Mutating a minibinder against a bacterial ferredoxin

The target is a ferredoxin from Bacteria candidate phyla.

Target sequence: MKIRIDRKECIGAGTCVVLAPNTFELDDELIAVLRSPERGKGKSGKGKDTDTDIIAAAKSCPVLAIILEANTGKQIYP

Starting binder sequence: SQRNRRRARALIKLMNRKIPWIPKLRRMIKDLEESGALSKKDKKKLRENKIKLRKSKRAYSVQLNFFLQLVGDDKEFLKDADFFKKVYKEIQ

Predicted structure:
């Protein structure tokens, strides 16, 4: 599953970080970004969020800024 | 539940990070509006900061509503709930 974040639409609510803390973080401008594996040190758990957690995170976004795609390229959400 | 309490504490951190941004954005907007000579670049910055302020206030409202849903009447978070509700009224 592939994840894209529309920075222009994101309002920085951070509900995605709450629901999928190993996938999302807020950057210095308080906008949602994907966690980098190289930048994961000193942060919450080494685990990976499930697809269910990531889908819930995307659904929690009040402006639908998180786009989920199957590896085939088909859009899953929204 | 323990999961809800962990998420509630995460939301407290998010709201605390957002709170100082709102007065900062208001000061930046005020300073630009009171400037005597606004360039094209300054007018663009003014519009962008107004958009950021509106988005920040909406983001805080979303954070607060989710926090209140998670904590309900949990006594651990009563003071936090009262504080963040007061902040919400102040940032209107």
């Amino acid at each position: 599953m592939k994840i894209r974040i529309d920075r222009k639409e994101c309002i920085g609510a951070g509900t995605c970080v709450v629901l999928a803390p190993n996938t999302f973080e807020l950057d210095d401008e308080l906008i949602a970004v994907l966690r980098s594996p190289e930048r994961g040190k000193g942060k919450s758990g080494k685990g990976k969020d499930t697809d269910t957690d990531i889908i819930a995170a995307a659904k929690s976004c009040p402006v639908l800024a998180i786009i989920l795609e199957a590896n085939t390229g088909k859009q899953i959400y929204p | 539940s323990q999961r809800n309490r962990r998420r509630a504490r995460a939301l407290i951190k998010l709201m605390n990070r957002k709170i100082p941004w709102i007065p900062k954005l208001r000061r930046m907007i005020k300073d630009l509006e009171e400037s005597g000579a606004l360039s094209k670049k300054d007018k663009k910055k003014l519009r962008e900061n107004k958009i950021k302020l509106r988005k920040s206030k909406r983001a805080y409202s979303v954070q607060l509503n989710f926090f209140l849903q998670l904590v309900g009447d949990d006594k651990e978070f009563l003071k936090d709930a009262d504080f963040f509700k007061k902040v919400y009224k102040e940032i209107q």

Every structure and every verdict on binding below comes from computation, and none has been measured.

1. How would you characterise the impact of L14T+Q63Y on the bound state? Prediction: it is greatly destabilised. In the starting design, which is the first baseline, binder L14 in helix 1 rests against target G14. Binder Q63 in helix 2 lies on target A13 and hydrogen bonds to its backbone. The mutant cannot be placed reliably on the target. A smaller, polar threonine or a bulky tyrosine could each spoil the fit against this loop, and their effects cannot be separated here.

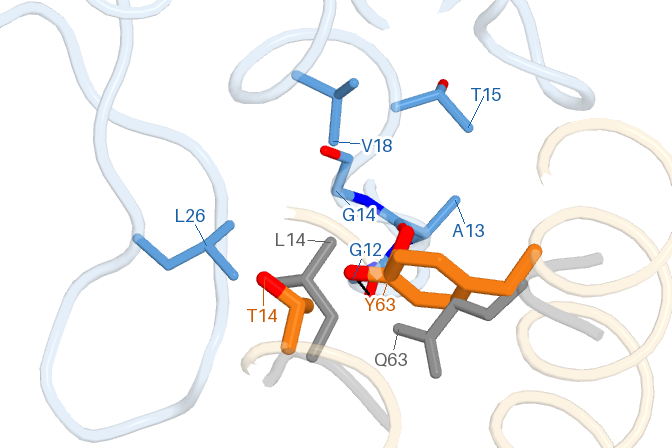
L14T+Q63Y near target G12, A13, G14, T15, V18 and L26, with old side chains in gray, new ones in orange and target residues in blue. These views use one predicted model apiece and draw its polar contacts as dashes; the text follows the consensus of the predictions, so the two can differ.

2. What happens to binding in the L14V mutant? Prediction: it likely stays put. The shorter valine only grazes target A13, G14, V18 and L26, where leucine made firm contact with G14. Meanwhile, binder R17 gains a hydrogen bond to the backbone of target D27, and binder R17 and K18 both reach target L30. These gains may offset the looser fit. The baseline keeps leucine.

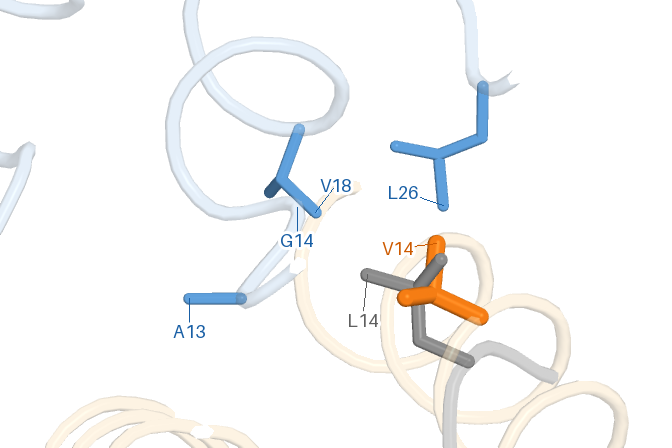
L14V beside target A13, G14, V18 and L26.

3. True or false: L14G strengthens binding to the target. Prediction: false; binding gets much weaker. Glycine removes the side chain that met target G14, and no dependable bound arrangement emerges. Since valine is tolerated, this position probably needs at least some nonpolar bulk. Glycine's flexibility may also loosen helix 1.

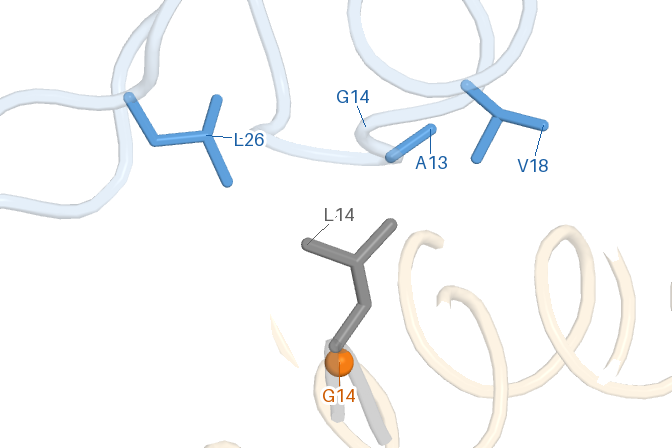
L14G with target A13, G14, V18 and L26.

4. What does K85I do to the bound state? Prediction: it is greatly stabilised. Binder position 85 is in helix 3, and neither lysine nor isoleucine keeps up any contact with the target. The gains appear in helix 1, where binder L14 now meets target L26 and binder R17 meets target L30. Isoleucine might alter how the binder's helices settle together, but the contacts do not reveal the cause. K85I joins the baseline.

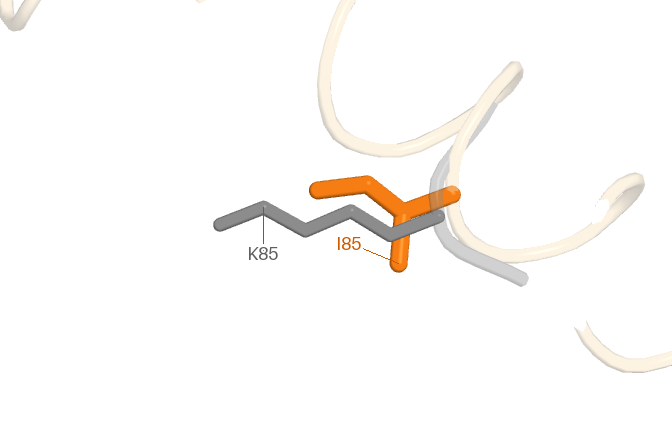
K85I, with no target residue near enough to be drawn.

5. What happens to binding in the P20K mutant? Prediction: it likely drops sharply. Binder position 20, in helix 1, has no lasting contact with the target before or after. Even so, the binder loses its L14 contact with target L26, its R17 contact with target L30, and a hydrogen bond from Q63 to the backbone of target G12. Proline restricts the backbone, so it may hold this stretch in a shape that suits the target. P20 is retained.

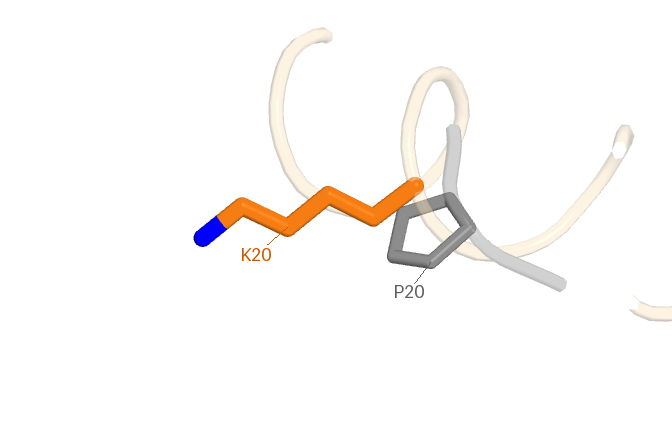
P20K, with no target residue within drawing range.

6. True or false: A10V+L11V strengthens binding to the target. Prediction: false; binding gets weaker. Both binder positions are in helix 1 and face V18 on a target helix. V10 makes fuller contact with it than alanine did, and V11 keeps the contact that leucine had, so the contacts do not account for the decline. Two adjacent valines, which branch close to the backbone, may strain the helix, but neither can be blamed individually. The pair is dropped.

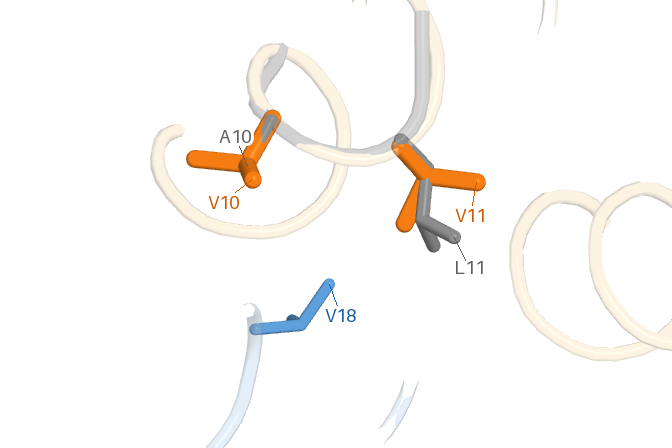
A10V+L11V next to target V18.

7. How would you characterise the impact of F66Q on the bound state? Prediction: it is severely destabilised. The ring of binder F66, in helix 2, covers T15 and V18 on the target helix. With glutamine there, the binder has no convincing position on the target. A flexible, polar amide is probably a poor substitute for a broad hydrophobic ring on this largely nonpolar surface. F66 stays.

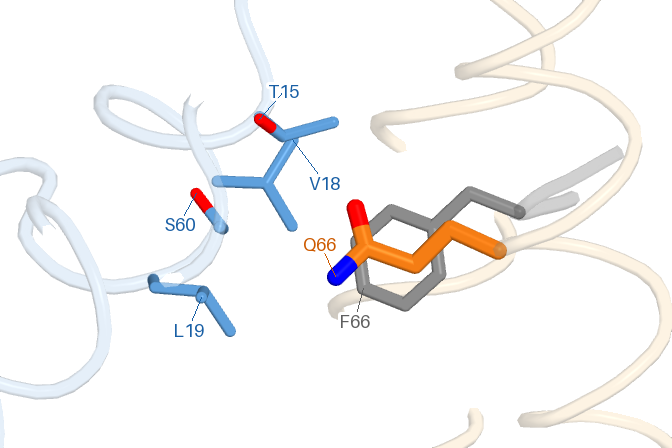
F66Q with target T15, V18, L19 and S60.

8. What happens to binding in the A59V mutant? Prediction: it likely falls a long way. Binder A59, in helix 2, nestles against I11 and A13 of the target loop, whereas valine touches I11 and G12. Binder K55 loses its hold on target K8 and I11, and binder L14 leaves target L26. Binder R7 gains a hydrogen bond to the backbone of target L19 and a salt bridge to target D53, without rescuing the mutant. The extra bulk seems to shift the binder out of a close fit, and alanine is kept.

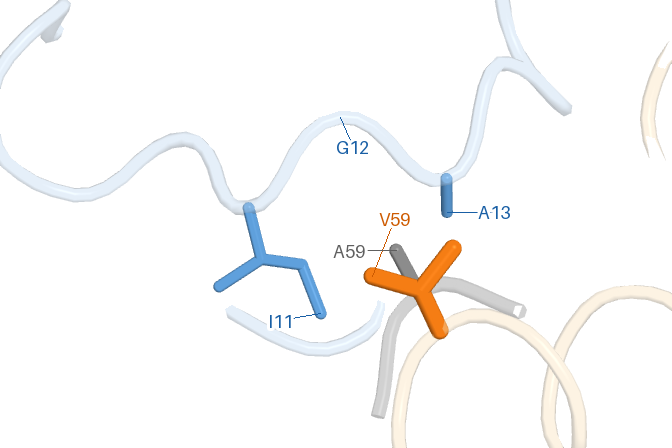
A59V against target I11, G12 and A13.

9. True or false: K18F strengthens binding to the target. Prediction: false; binding weakens. Binder K18, in helix 1, lies against L30 on a target strand. Phenylalanine keeps that contact and adds one with target G12, so the decline has no obvious source in the contacts. Lysine may fit better because it offers both a nonpolar stem and a charged tip that can face water or backbone oxygens. The baseline is unchanged.

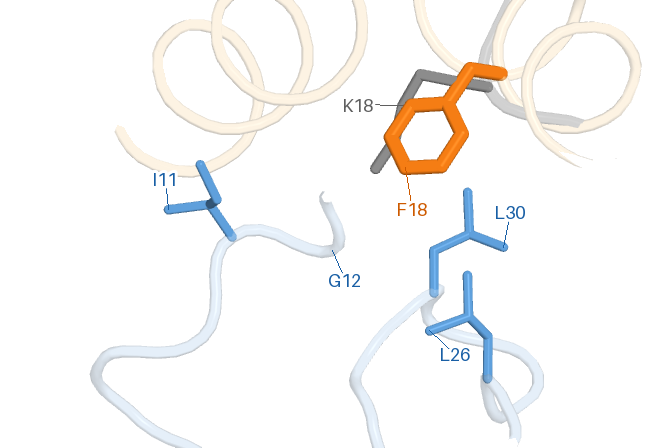
K18F among target I11, G12, L26 and L30.

10. What does W21V+K55D do to the bound state? Prediction: it is greatly destabilised. In helix 1, binder W21 has no persistent target contact, and valine just brushes target L30. In helix 2, D55 still touches target I11 but lacks lysine's hydrogen bond to the backbone of target K8. The bond from binder Q63 to target G12 also disappears. Aspartate cannot donate a hydrogen bond to a backbone oxygen as lysine can, which is a plausible cause, though W21V may contribute. Neither mutation is kept.

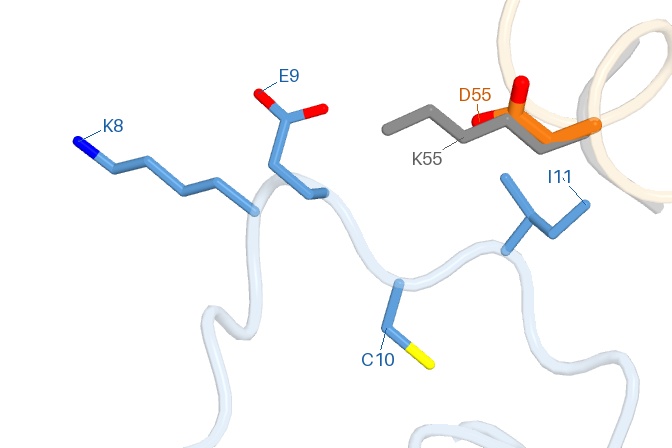
K55D beside target K8, E9, C10 and I11.

11. What happens to binding in the L11M+K55L mutant? Prediction: it likely drops steeply. In the baseline, binder L11 leans on target V18, while binder K55 touches target I11 and bonds to the K8 backbone. The mutant yields no trustworthy bound structure. Leucine, like aspartate, cannot supply lysine's hydrogen bond, which again points to position 55. Methionine at position 11 could share the responsibility, and both mutations are discarded.

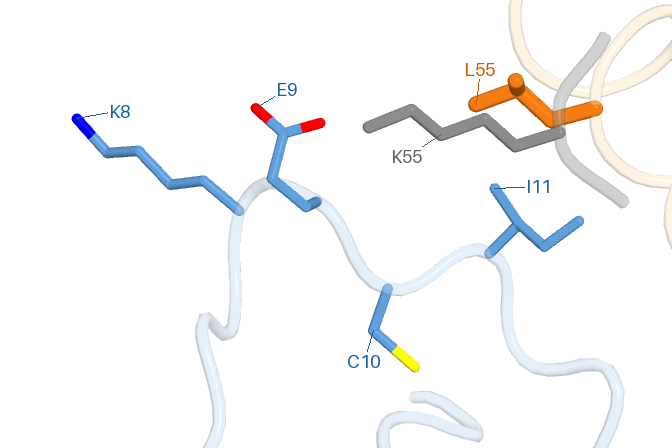
K55L near target K8, E9, C10 and I11.

12. True or false: A10L strengthens binding to the target. Prediction: true, binding improves. Alanine at binder position 10 hardly reached target V18, but leucine covers both V17 and V18. Binder L14 also gains contact with target V17, although binder Q63 loses its bond to target G12. Leucine probably helps by burying more of this hydrophobic patch, and it suits a helix better than the valine tried in A10V+L11V. A10L joins K85I in the baseline.

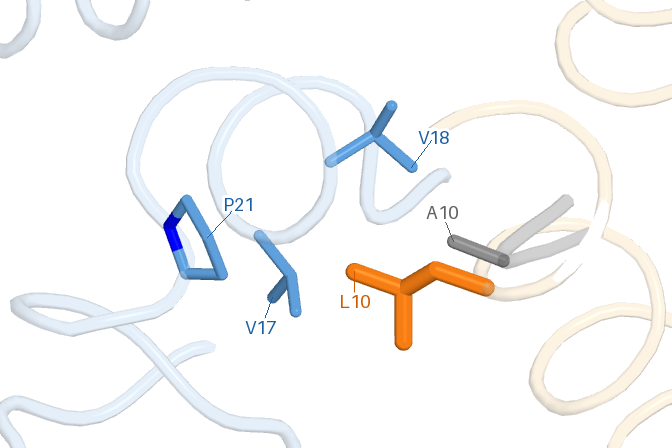
A10L with target V17, V18 and P21.

13. How would you characterise the impact of L11N+R17I on the bound state? Prediction: it is essentially unaltered. In helix 1, N11 still touches target V18, and I17 keeps the contact with target L30 while giving up arginine's bond to the D27 backbone. Elsewhere, binder R7 forms a salt bridge with target D53, binder L10 reaches target P21, and binder K18 bonds to the target G12 backbone. Binder L14, K18 and A59 lose contact with target L26, L30 and A13, respectively. The exchanges appear to cancel, and the baseline stands.

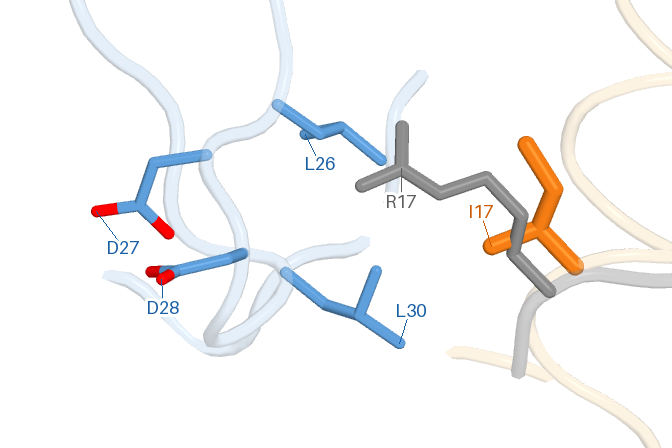
R17I alongside target L26, D27, D28 and L30.

14. What happens to binding in the F66M mutant? Prediction: it likely goes down. Methionine touches the same target residues as phenylalanine does in this baseline: T15, V18 and L19. Binder Q63 regains its bond to target G12, but binder L10 and L14 both slip off target V17. Taken with F66Q, this suggests that hydrophobicity supplies part of what position 66 needs and that the ring's rigid shape matters too. Phenylalanine remains.

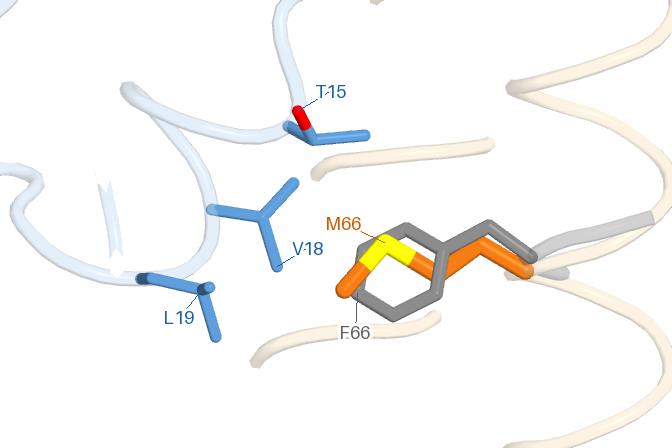
F66M over target T15, V18 and L19.

15. True or false: L14I+P23K strengthens binding to the target. Prediction: true, binding improves. Binder I14 keeps leucine's contacts with target V17 and L26 but leaves G14. Position 23, also in helix 1, forms no stable target contact as either proline or lysine. Binder K18 gains a hydrogen bond to the target G12 backbone, binder W21 settles against target E29, and binder K52 forms a salt bridge with that same glutamate. Isoleucine's shape or the removal of a proline might reseat the helix, but neither is tested alone. Both mutations enter the baseline.

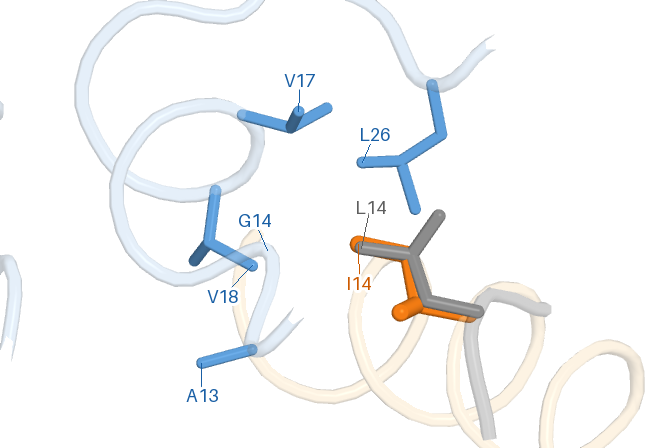
L14I amid target A13, G14, V17, V18 and L26.

16. What does R17H do to the bound state? Prediction: it is left about the same. Histidine at binder position 17 still rests on target L30 but does not make arginine's hydrogen bond to the target D27 backbone. As with L11N+R17I, losing that bond has little apparent cost, perhaps because it competes with water at the rim of the interface. The baseline keeps arginine.

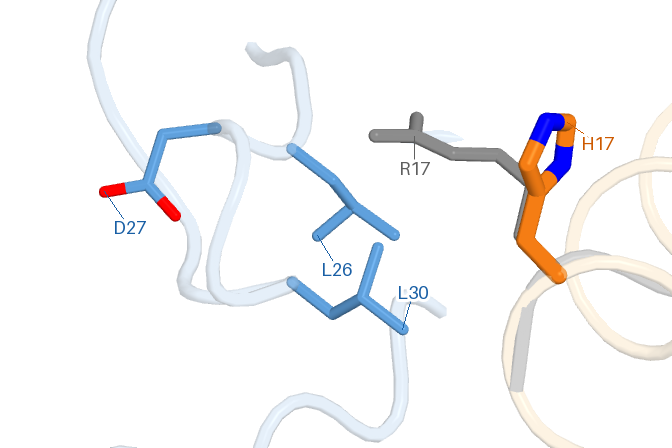
R17H next to target L26, D27 and L30.

17. What happens to binding in the L11W mutant? Prediction: it likely goes down. Tryptophan at binder position 11 spreads over target G14, T15 and V18, where leucine touched only V18. However, binder R7 loses target L19, binder L10 loses target V17, and binder K18 loses its bond to target G12. The large ring probably props helix 1 away from the surface, costing its neighbours more than it adds. Leucine is retained.

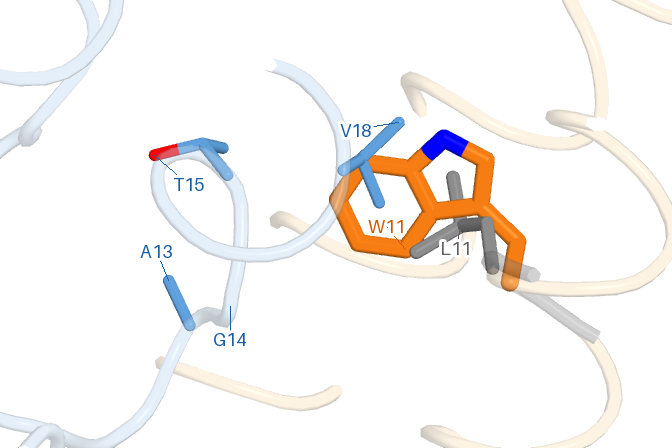
L11W against target A13, G14, T15 and V18.

The best design overall carries A10L+L14I+P23K+K85I. It has a confidently modelled interface and is predicted to bind far better than the starting design.

Final binder sequence: SQRNRRRARLLIKIMNRKIPWIKKLRRMIKDLEESGALSKKDKKKLRENKIKLRKSKRAYSVQLNFFLQLVGDDKEFLKDADFFIKVYKEIQ

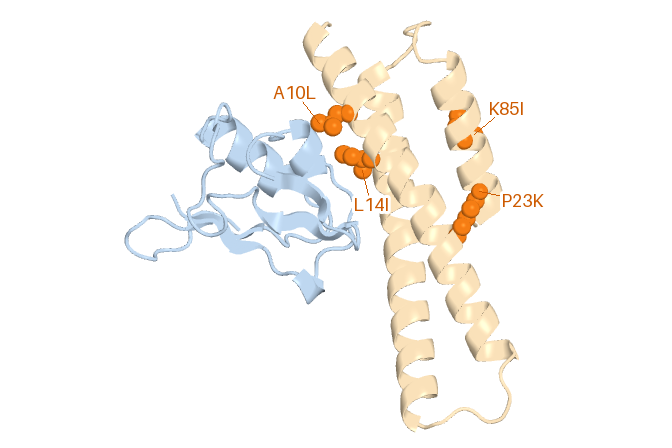
The whole final complex, with the target in pale blue, the binder in pale orange and the side chains that differ from the start as orange spheres.

What does this target want from a binder? The predictions favor hydrophobic cover for the target's T15, V17, V18 and L19, extending to L26. Leucine at binder position 10 and phenylalanine at 66 do best among the residues tried there. Position 14 favors a medium-sized nonpolar side chain, with isoleucine in the best design. Position 11 works with leucine and tolerates asparagine alongside R17I, while binder R7 adds contact with target V18 and L19.

Along the target loop from I11 to A13, the predictions favor a close fit and hydrogen bonds to the backbone. That means a small alanine at binder position 59, with R58 and V62 making contact nearby. It also appears to mean hydrogen bond donors: binder K18 for target G12, K55 for target K8, and Q63 for target G12 and A13, though K55 and Q63 are changed only in double mutants. Near target E29 and L30, the best design uses binder W21 and a salt bridge from K52, and position 17 accepts several side chains. Away from the contact surface, the predictions favor keeping binder P20 and placing isoleucine at 85.

The changes to avoid, by these predictions, are glycine at binder position 14, lysine at 20, glutamine or methionine at 66, and extra bulk such as tryptophan at 11, phenylalanine at 18 or valine at 59. A side chain that touches more of the target can still lower predicted binding, particularly when its neighbours lose their contacts.